# Tuning a minibinder against GroES

The starting design is an 89-residue minibinder modelled against GroES, the bacterial co-chaperonin.

Target: MKIHPFEERIVIEVQETGEKKVGGLIIPDTAKEKPQAGVVVSVGTGEEIQKMVKEGDLVIFNKYSGNEFHIEGKDYIILAKDDVLAKLS

Starting binder: GEEDEVELFGPGGKTYRVPMSTEDFLLLISLAARRFPRSQVTEENLERFFEETESPPVRRFRDYIRKGNGGELMPALVQVVAAFAPPDQ

Computed backbone of the complex, before any changes:
Amino acid sequence: MKIHPFEERIVIEVQETGEKKVGGLIIPDTAKEKPQAGVVVSVGTGEEIQKMVKEGDLVIFNKYSGNEFHIEGKDYIILAKDDVLAKLS
Amino acid sequence: GEEDEVELFGPGGKTYRVPMSTEDFLLLISLAARRFPRSQVTEENLERFFEETESPPVRRFRDYIRKGNGGELMPALVQVVAAFAPPDQ
């Protein structure tokens, strides 16, 4: 089942904390609490968010602003476009 | 190969393309996040830290800024560093 956000929202799949890989990259976790990076798995319908990111992009986000949920053994977070801080190549 | 860059999303929906590898960018963020607790991640503190820090990724970033590419980059960078900075004690 795929999550389909509306407007200027995205869904990100995150990994557990620590120095684990996200999108094949080792992500620093100085807080060791919640992930600050993840892979975009769904993009909302809004024009602005669609210009910022696409599915498969690795992004850094504001970890205190999203709603986390757990589906079929995977952790996801829904974010607004303003919570997306950087896109990594 | 591809040119390495990171995109920062700043105020007003502006995107800043910083010519750094993802690895170098994450190291730069990690160095700054280790220096300051979250409430002290400010433009002033980051500017001073980057001016005083002698490491290759920081020097390359300073050179990029000094070429007039700064704009609203520092507010965007503050948000990224704050996402990795530890909570205040």
């Amino acid at each position: 089942m795929k999550i389909h956000p509306f407007e200027e929202r995205i869904v990100i799949e995150v990994q557990e904390t620590g120095e684990k890989k996200v999108g094949g990259l080792i992500i620093p976790d100085t807080a060791k609490e919640k992930p600050q990076a993840g892979v975009v798995v769904s993009v909302g319908t809004g024009e602005e968010i669609q210009k910022m990111v696409k599915e498969g992009d690795l992004v850094i986000f504001n970890k205190y602003s999203g709603n986390e949920f757990h589906i079929e053994g995977k952790d996801y977070i829904i974010l607004a476009k303003d919570d997306v801080l950087a896109k990594l190549s | 190969g591809e040119e390495d860059e990171v995109e920062l999303f700043g105020p007003g929906g502006k995107t800043y393309r910083v010519p750094m590898s993802t690895e170098d960018f994450l190291l730069l963020i990690s160095l700054a996040a280790r220096r300051f607790p979250r409430s002290q991640v400010t433009e002033e503190n980051l500017e001073r830290f980057f001016e005083e820090t002698e490491s290759p990724p920081v020097r390359r970033f300073r050179d990029y800024i000094r070429k007039g590419n700064g704009g609203e980059l520092m507010p965007a960078l503050v948000q990224v560093v704050a996402a990795f900075a530890p909570p205040d004690q």

The binder's first strand pairs with target L85 and K87 through backbone hydrogen bonds at F9 and E7. Helix 1 lies against target L25, P28 and L88, while helix 4 covers target I27, P28, I60 and L85.

All structures and binding verdicts here come from computation, with nothing measured in a lab. Every mutation is in the binder, and each mutant is built from and compared with the best design so far.

## A83->R + F84->V

Q: What happens when helix 4 gains an arginine and trades a ring for valine?

A: This mutant is far less likely to bind, by the model, and cannot be placed reliably. Binder F84 had covered target I27, P28 and I60, a spread valine probably cannot reach. Arginine may also crowd the spot where A83 grazed target Q36.

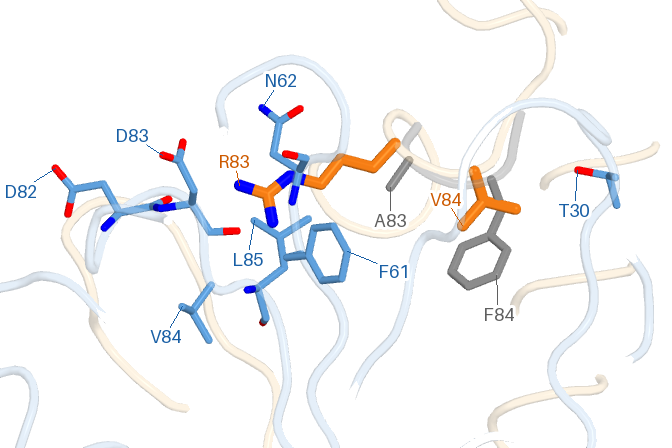
F84->V and A83->R overlaid on the earlier pose near target T30, F61 and L85, with old side chains gray, new ones orange and target residues blue. Throughout, dashed lines are the polar contacts of just the one model drawn; the text counts only contacts that most of the models share.

## A83->K + F84->A

Q: What about lysine and alanine at the same positions?

A: Predicted affinity is much lower, again without a trustworthy pose. Either the loss of the ring's nonpolar surface or the long, charged lysine could be responsible.

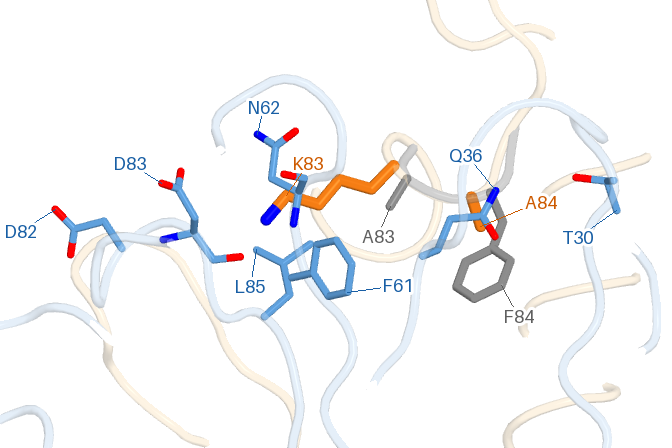
A83->K and F84->A overlaid on the earlier pose near target T30, Q36 and L85.

## F9->Y + R34->Q + R38->P

Q: How does adding a hydroxyl to the strand while removing two arginines play out?

A: The mutations are predicted to weaken binding. Binder Y9 keeps the phenylalanine's contacts and adds a hydrogen bond to the backbone of target M52, while position 34 stays marginal. The cost may lie elsewhere: P38 gives up arginine's hydrogen bond to target Y64, and binder L26 leaves target P28.

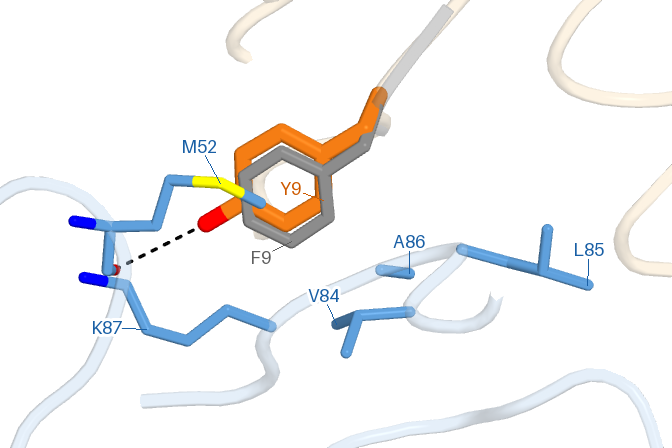
F9->Y beside target M52 and V84 through K87.

## E7->D + L26->Q + V80->E

Q: What follows from a shorter acid on the strand and polar residues on two helices?

A: The set is predicted to be severely damaging, and no dependable complex emerges. Binder L26 had rested on target P28, and V80 on target I60 and L85, nonpolar surfaces that poorly repay burying an amide or a charge. Aspartate may also strain the salt bridge to target K87.

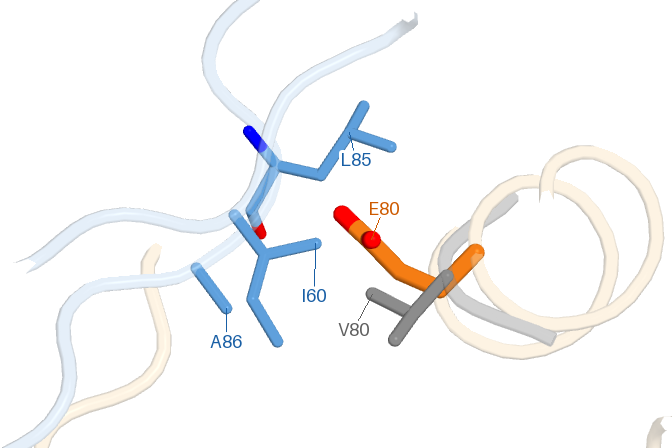
V80->E overlaid on the earlier pose near target I60, L85 and A86.

## E7->R + F9->L + V80->I

Q: How does a charge reversal fare alongside two hydrophobic swaps?

A: It is predicted to diminish binding sharply, leaving the pose uncertain. Arginine puts a positive charge where glutamate paired with target K87, and leucine may underfill the ring's site by target M52. The effect of binder I80 cannot be separated out.

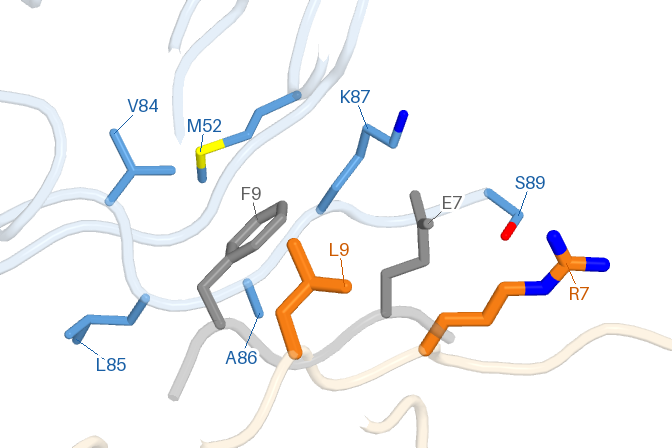
F9->L and E7->R near target M52, L85 and K87.

## E7->F + F9->L + L26->K

Q: What if the strand's ring moves to position 7 and helix 1 takes a lysine?

A: The model finds this mutant much less likely to bind and settles on no credible arrangement. The ring by target M52 and the salt bridge to target K87 are both removed, and lysine seems a poor partner for target P28.

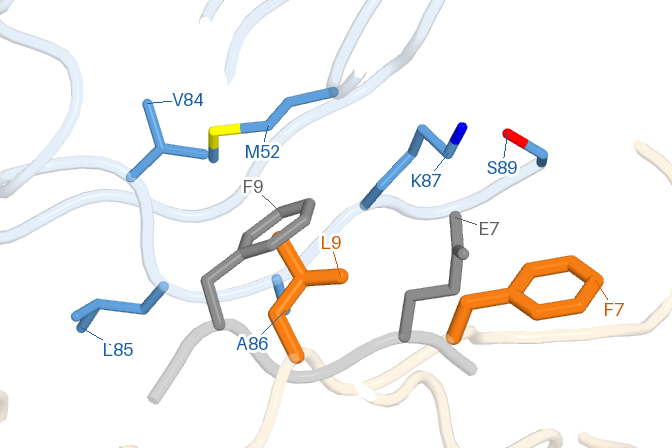
F9->L and E7->F near target M52, L85 and K87.

## T22->A + V80->I

Q: What comes of trimming helix 1 and enlarging a side chain on helix 4?

A: Predicted affinity is higher, and this becomes the best design so far. Binder I80 still meets target I60 and L85, perhaps more snugly with its extra carbon. A22 gives up threonine's contact with target L88 and hydrogen bond to target S89, but binder E23 and L26 now join it against target L25.

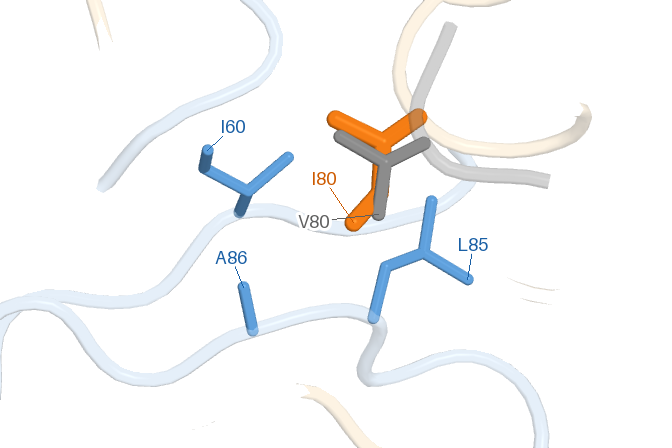
V80->I beside target I60, L85 and A86.

## E2->P + S30->G + A76->L

Q: How do a proline near the N-terminus, a glycine in helix 1 and a leucine in helix 4 compare?

A: They are predicted to boost binding, and all are carried forward. Binder L76 reaches target L85, where alanine made no lasting contact, plausibly extending the hydrophobic interface. G30 only brushes target P28, which serine lay against, and P2 stays off the target. Binder P86 also gains contact with target T30.

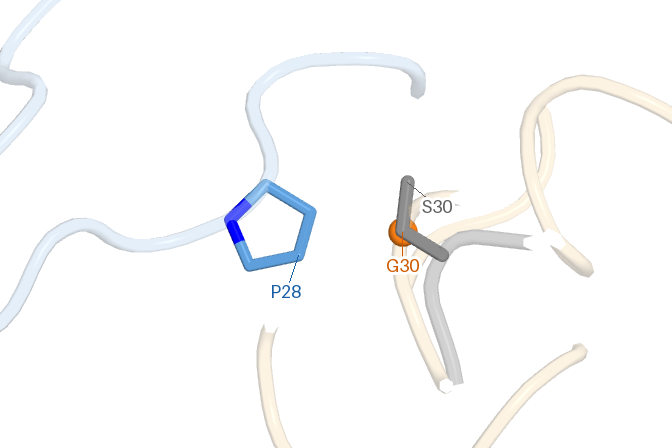
S30->G beside target P28.

## E23->D + R38->W + F84->Y

Q: What do a shorter acid, a loop tryptophan and a tyrosine on helix 4 do?

A: The mutant is less likely to bind, by the model, and the pose moves. Binder Y84 leaves target I27 and P28 to hydrogen-bond with the backbone of target Q36 and F61, and D23 swaps target L25 for a salt bridge with target K34. Those gains apparently fail to offset binder L26 leaving target L25, I27 and P28, and W38 losing the salt bridge that R38 had by now formed with target E33.

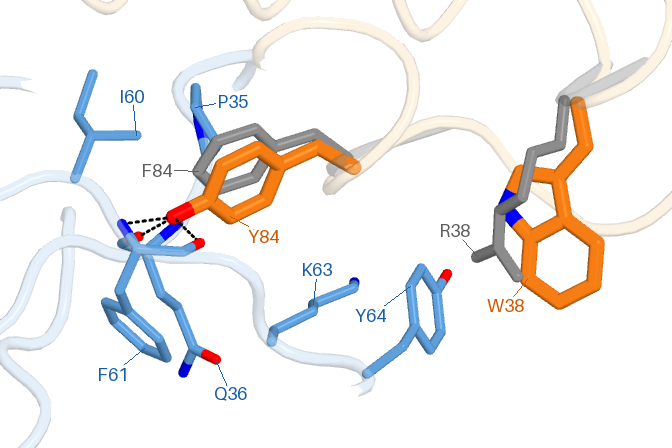
F84->Y and R38->W near target P35, Q36 and K63, with the old binder overlaid on the new pose.

## F9->L + F25->I

Q: What happens when two phenylalanines become aliphatic?

A: Predicted affinity is far lower, with no reliable placement. Binder F9 had spanned target M52 and V84 through K87, and F25 leaned on target L88. Smaller side chains may leave gaps at either site.

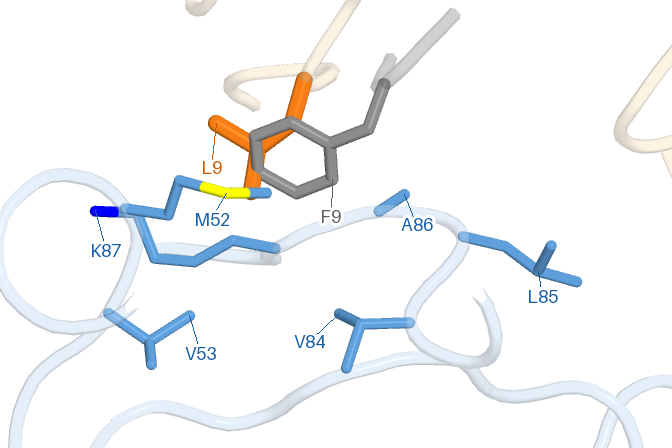
F9->L near target M52, V53 and L85.

## A83->N + F84->V

Q: How does valine at 84 fare with asparagine next door?

A: The pair is predicted to be damaging. In a shifted pose, binder N83 hydrogen-bonds to the backbone of target F61 and K63, while V84 sits by target E33, K34 and P35. Both V84 and binder I80 are off target I60, and the lost hydrophobic contact probably outweighs the polar gains.

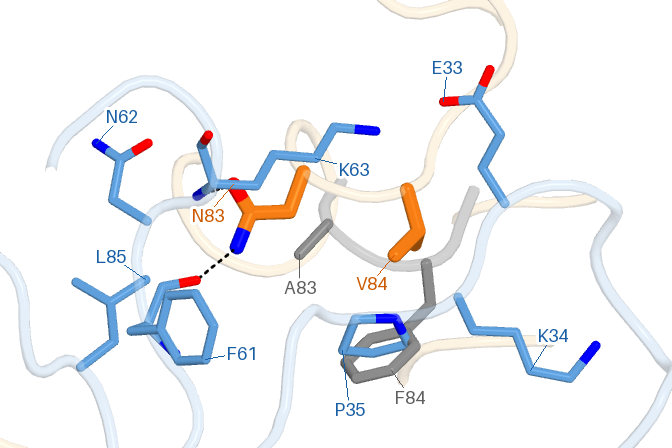
F84->V and A83->N near target P35, F61 and K63.

## R35->K + R38->A + V58->I

Q: What about two conservative helix swaps and a loop alanine?

A: They are predicted to weaken binding greatly. Binder positions 35 and 58 have no steady target contact before or after. A38 loses the salt bridge to target E33, and binder L76 and P86 slip off the target, though these changes hardly explain so large a drop.

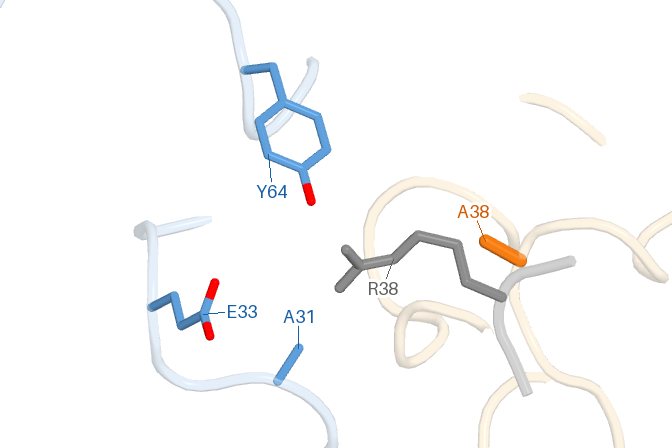
R38->A near target A31, E33 and Y64.

## L26->V + Q79->H + F84->V

Q: What results from two valines and a histidine on the contacting helices?

A: Predicted affinity is much lower, and the binder shifts. Leucine at 26 had nestled among target L25, I27, P28 and L88, whereas valine only skims the surface. Binder V84 meets just target P35, and H79 loosens glutamine's hold on target L85. The shorter side chains likely cannot fill the interface.

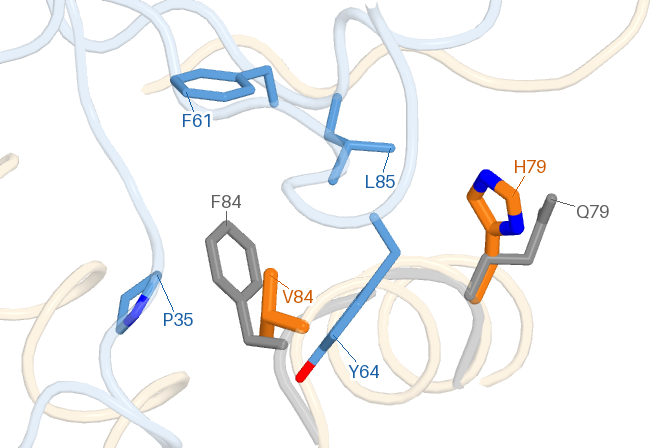
F84->V and Q79->H near target P35, F61 and L85, with the old binder overlaid on the new pose.

## L76->M + Q79->R

Q: How do longer side chains along helix 4 behave?

A: They are predicted to be tolerated, with essentially no change, and are not kept. Binder R79 stays on target L85 and adds a hydrogen bond to the backbone of target D82. That may balance M76 leaving target L85 and binder L26 leaving target P28.

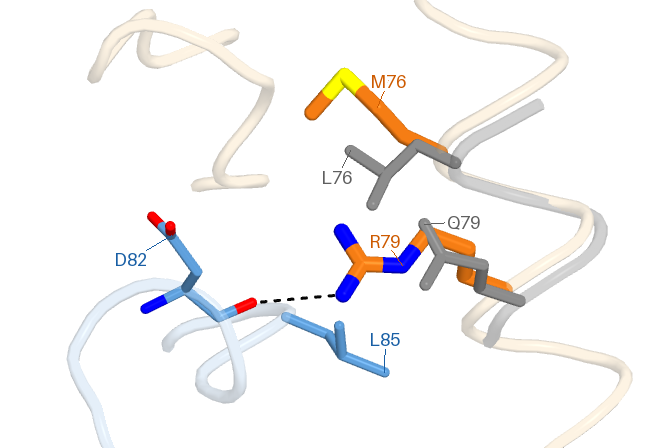
Q79->R and L76->M near target D82 and L85.

## F9->W + R38->K + A83->N

Q: What do a larger ring, a loop lysine and an asparagine bring?

A: This mutant is far less likely to bind, by the model. Binder W9 keeps the phenylalanine's contacts and N83 adds hydrogen bonds, so neither shows an obvious fault. K38 loses the salt bridge to target E33 and sits near target K63, where repulsion may account for part of the decline.

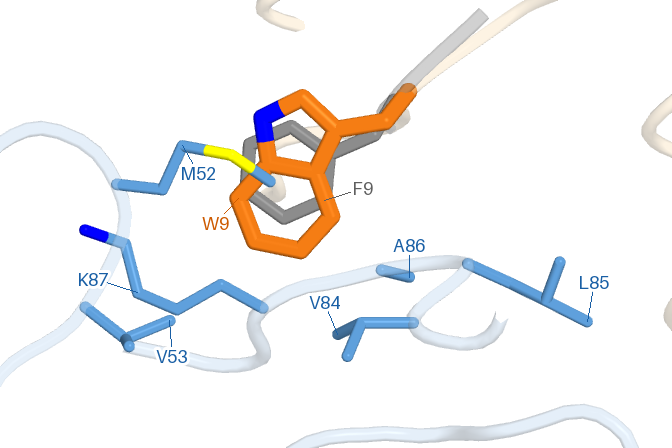
F9->W near target M52, V53 and L85.

## E7->V + A33->L + R38->E

Q: What is the effect of two added hydrophobic residues and a reversed loop charge?

A: The combination is predicted to strengthen binding and becomes the best design so far. Binder V7, a strand-friendly residue, keeps its backbone bond and contact with target K87 without the salt bridge. L33 settles against target T30 and A31, where alanine only grazed T30, and E38 pairs with target K63 in place of E33. Binder F84 moves from target I27 and P28 toward A31. Any of these changes could contribute.

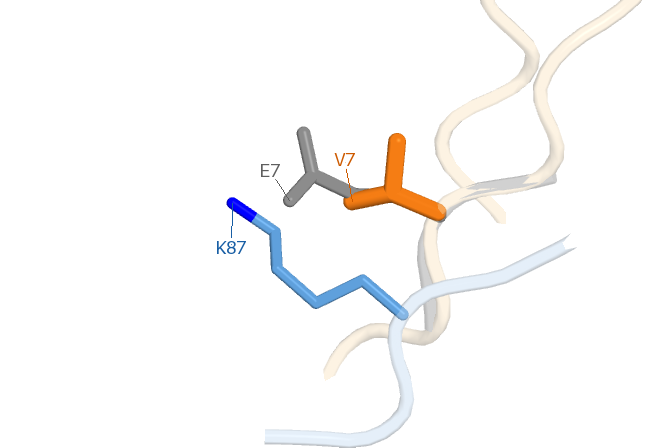
E7->V beside target K87.

## A22->V + F25->M + A83->E

Q: What follows from two swaps on helix 1 and an acid on helix 4?

A: They are predicted to diminish binding steeply, and the pose becomes unreliable. Binder A22 and F25 both sat against target L88, a fit the new shapes may disturb. Glutamate may be too bulky where A83 lay backbone to backbone with target Q36.

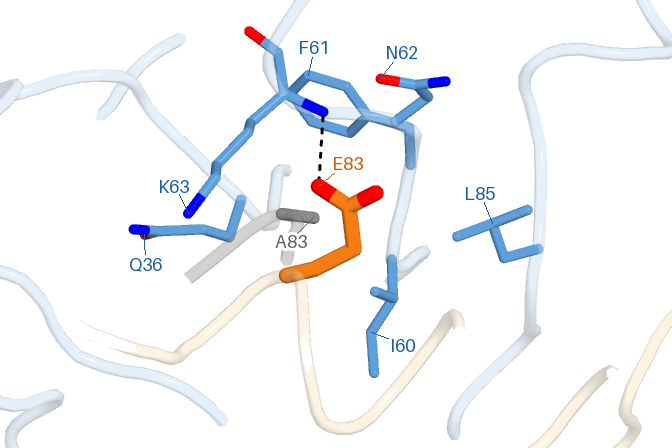
A83->E near target Q36, I60 and K63.

## What this target wants

The best design overall carries E2->P + E7->V + T22->A + S30->G + A33->L + R38->E + A76->L + V80->I. Its modelled interface is confident, and it is far more likely to bind than the start, by the model.

Final binder: GPEDEVVLFGPGGKTYRVPMSAEDFLLLIGLALRRFPESQVTEENLERFFEETESPPVRRFRDYIRKGNGGELMPLLVQIVAAFAPPDQ

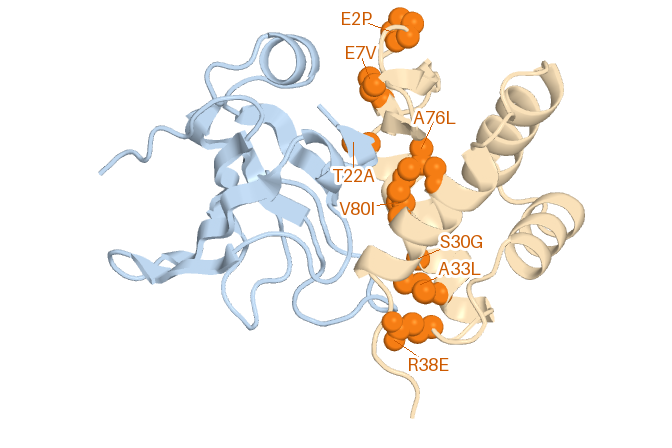
The final complex, with the target pale blue, the binder pale orange and side chains changed from the start as orange spheres.

Because the mutations came in groups, lessons about single positions remain inferences. The predictions favor a binder strand paired with target L85 and K87, with phenylalanine at 9 and no need for a charge at 7.

They also favor broad hydrophobic coverage. Binder F25 and L26 cover target L88, with L26 reaching L25 and P28, and binder L33 meets target T30 and A31. On helix 4, L76 and I80 cover target L85, while F84 joins I80 against target I60. At the edge, a small residue at 83 fits by target Q36, and an acid at 38 complements target K63.

The predictions argue against shrinking binder F9, F25, L26 or F84, enlarging A83, putting polar groups at 26 or 80, and trading hydrophobic contact for extra hydrogen bonds.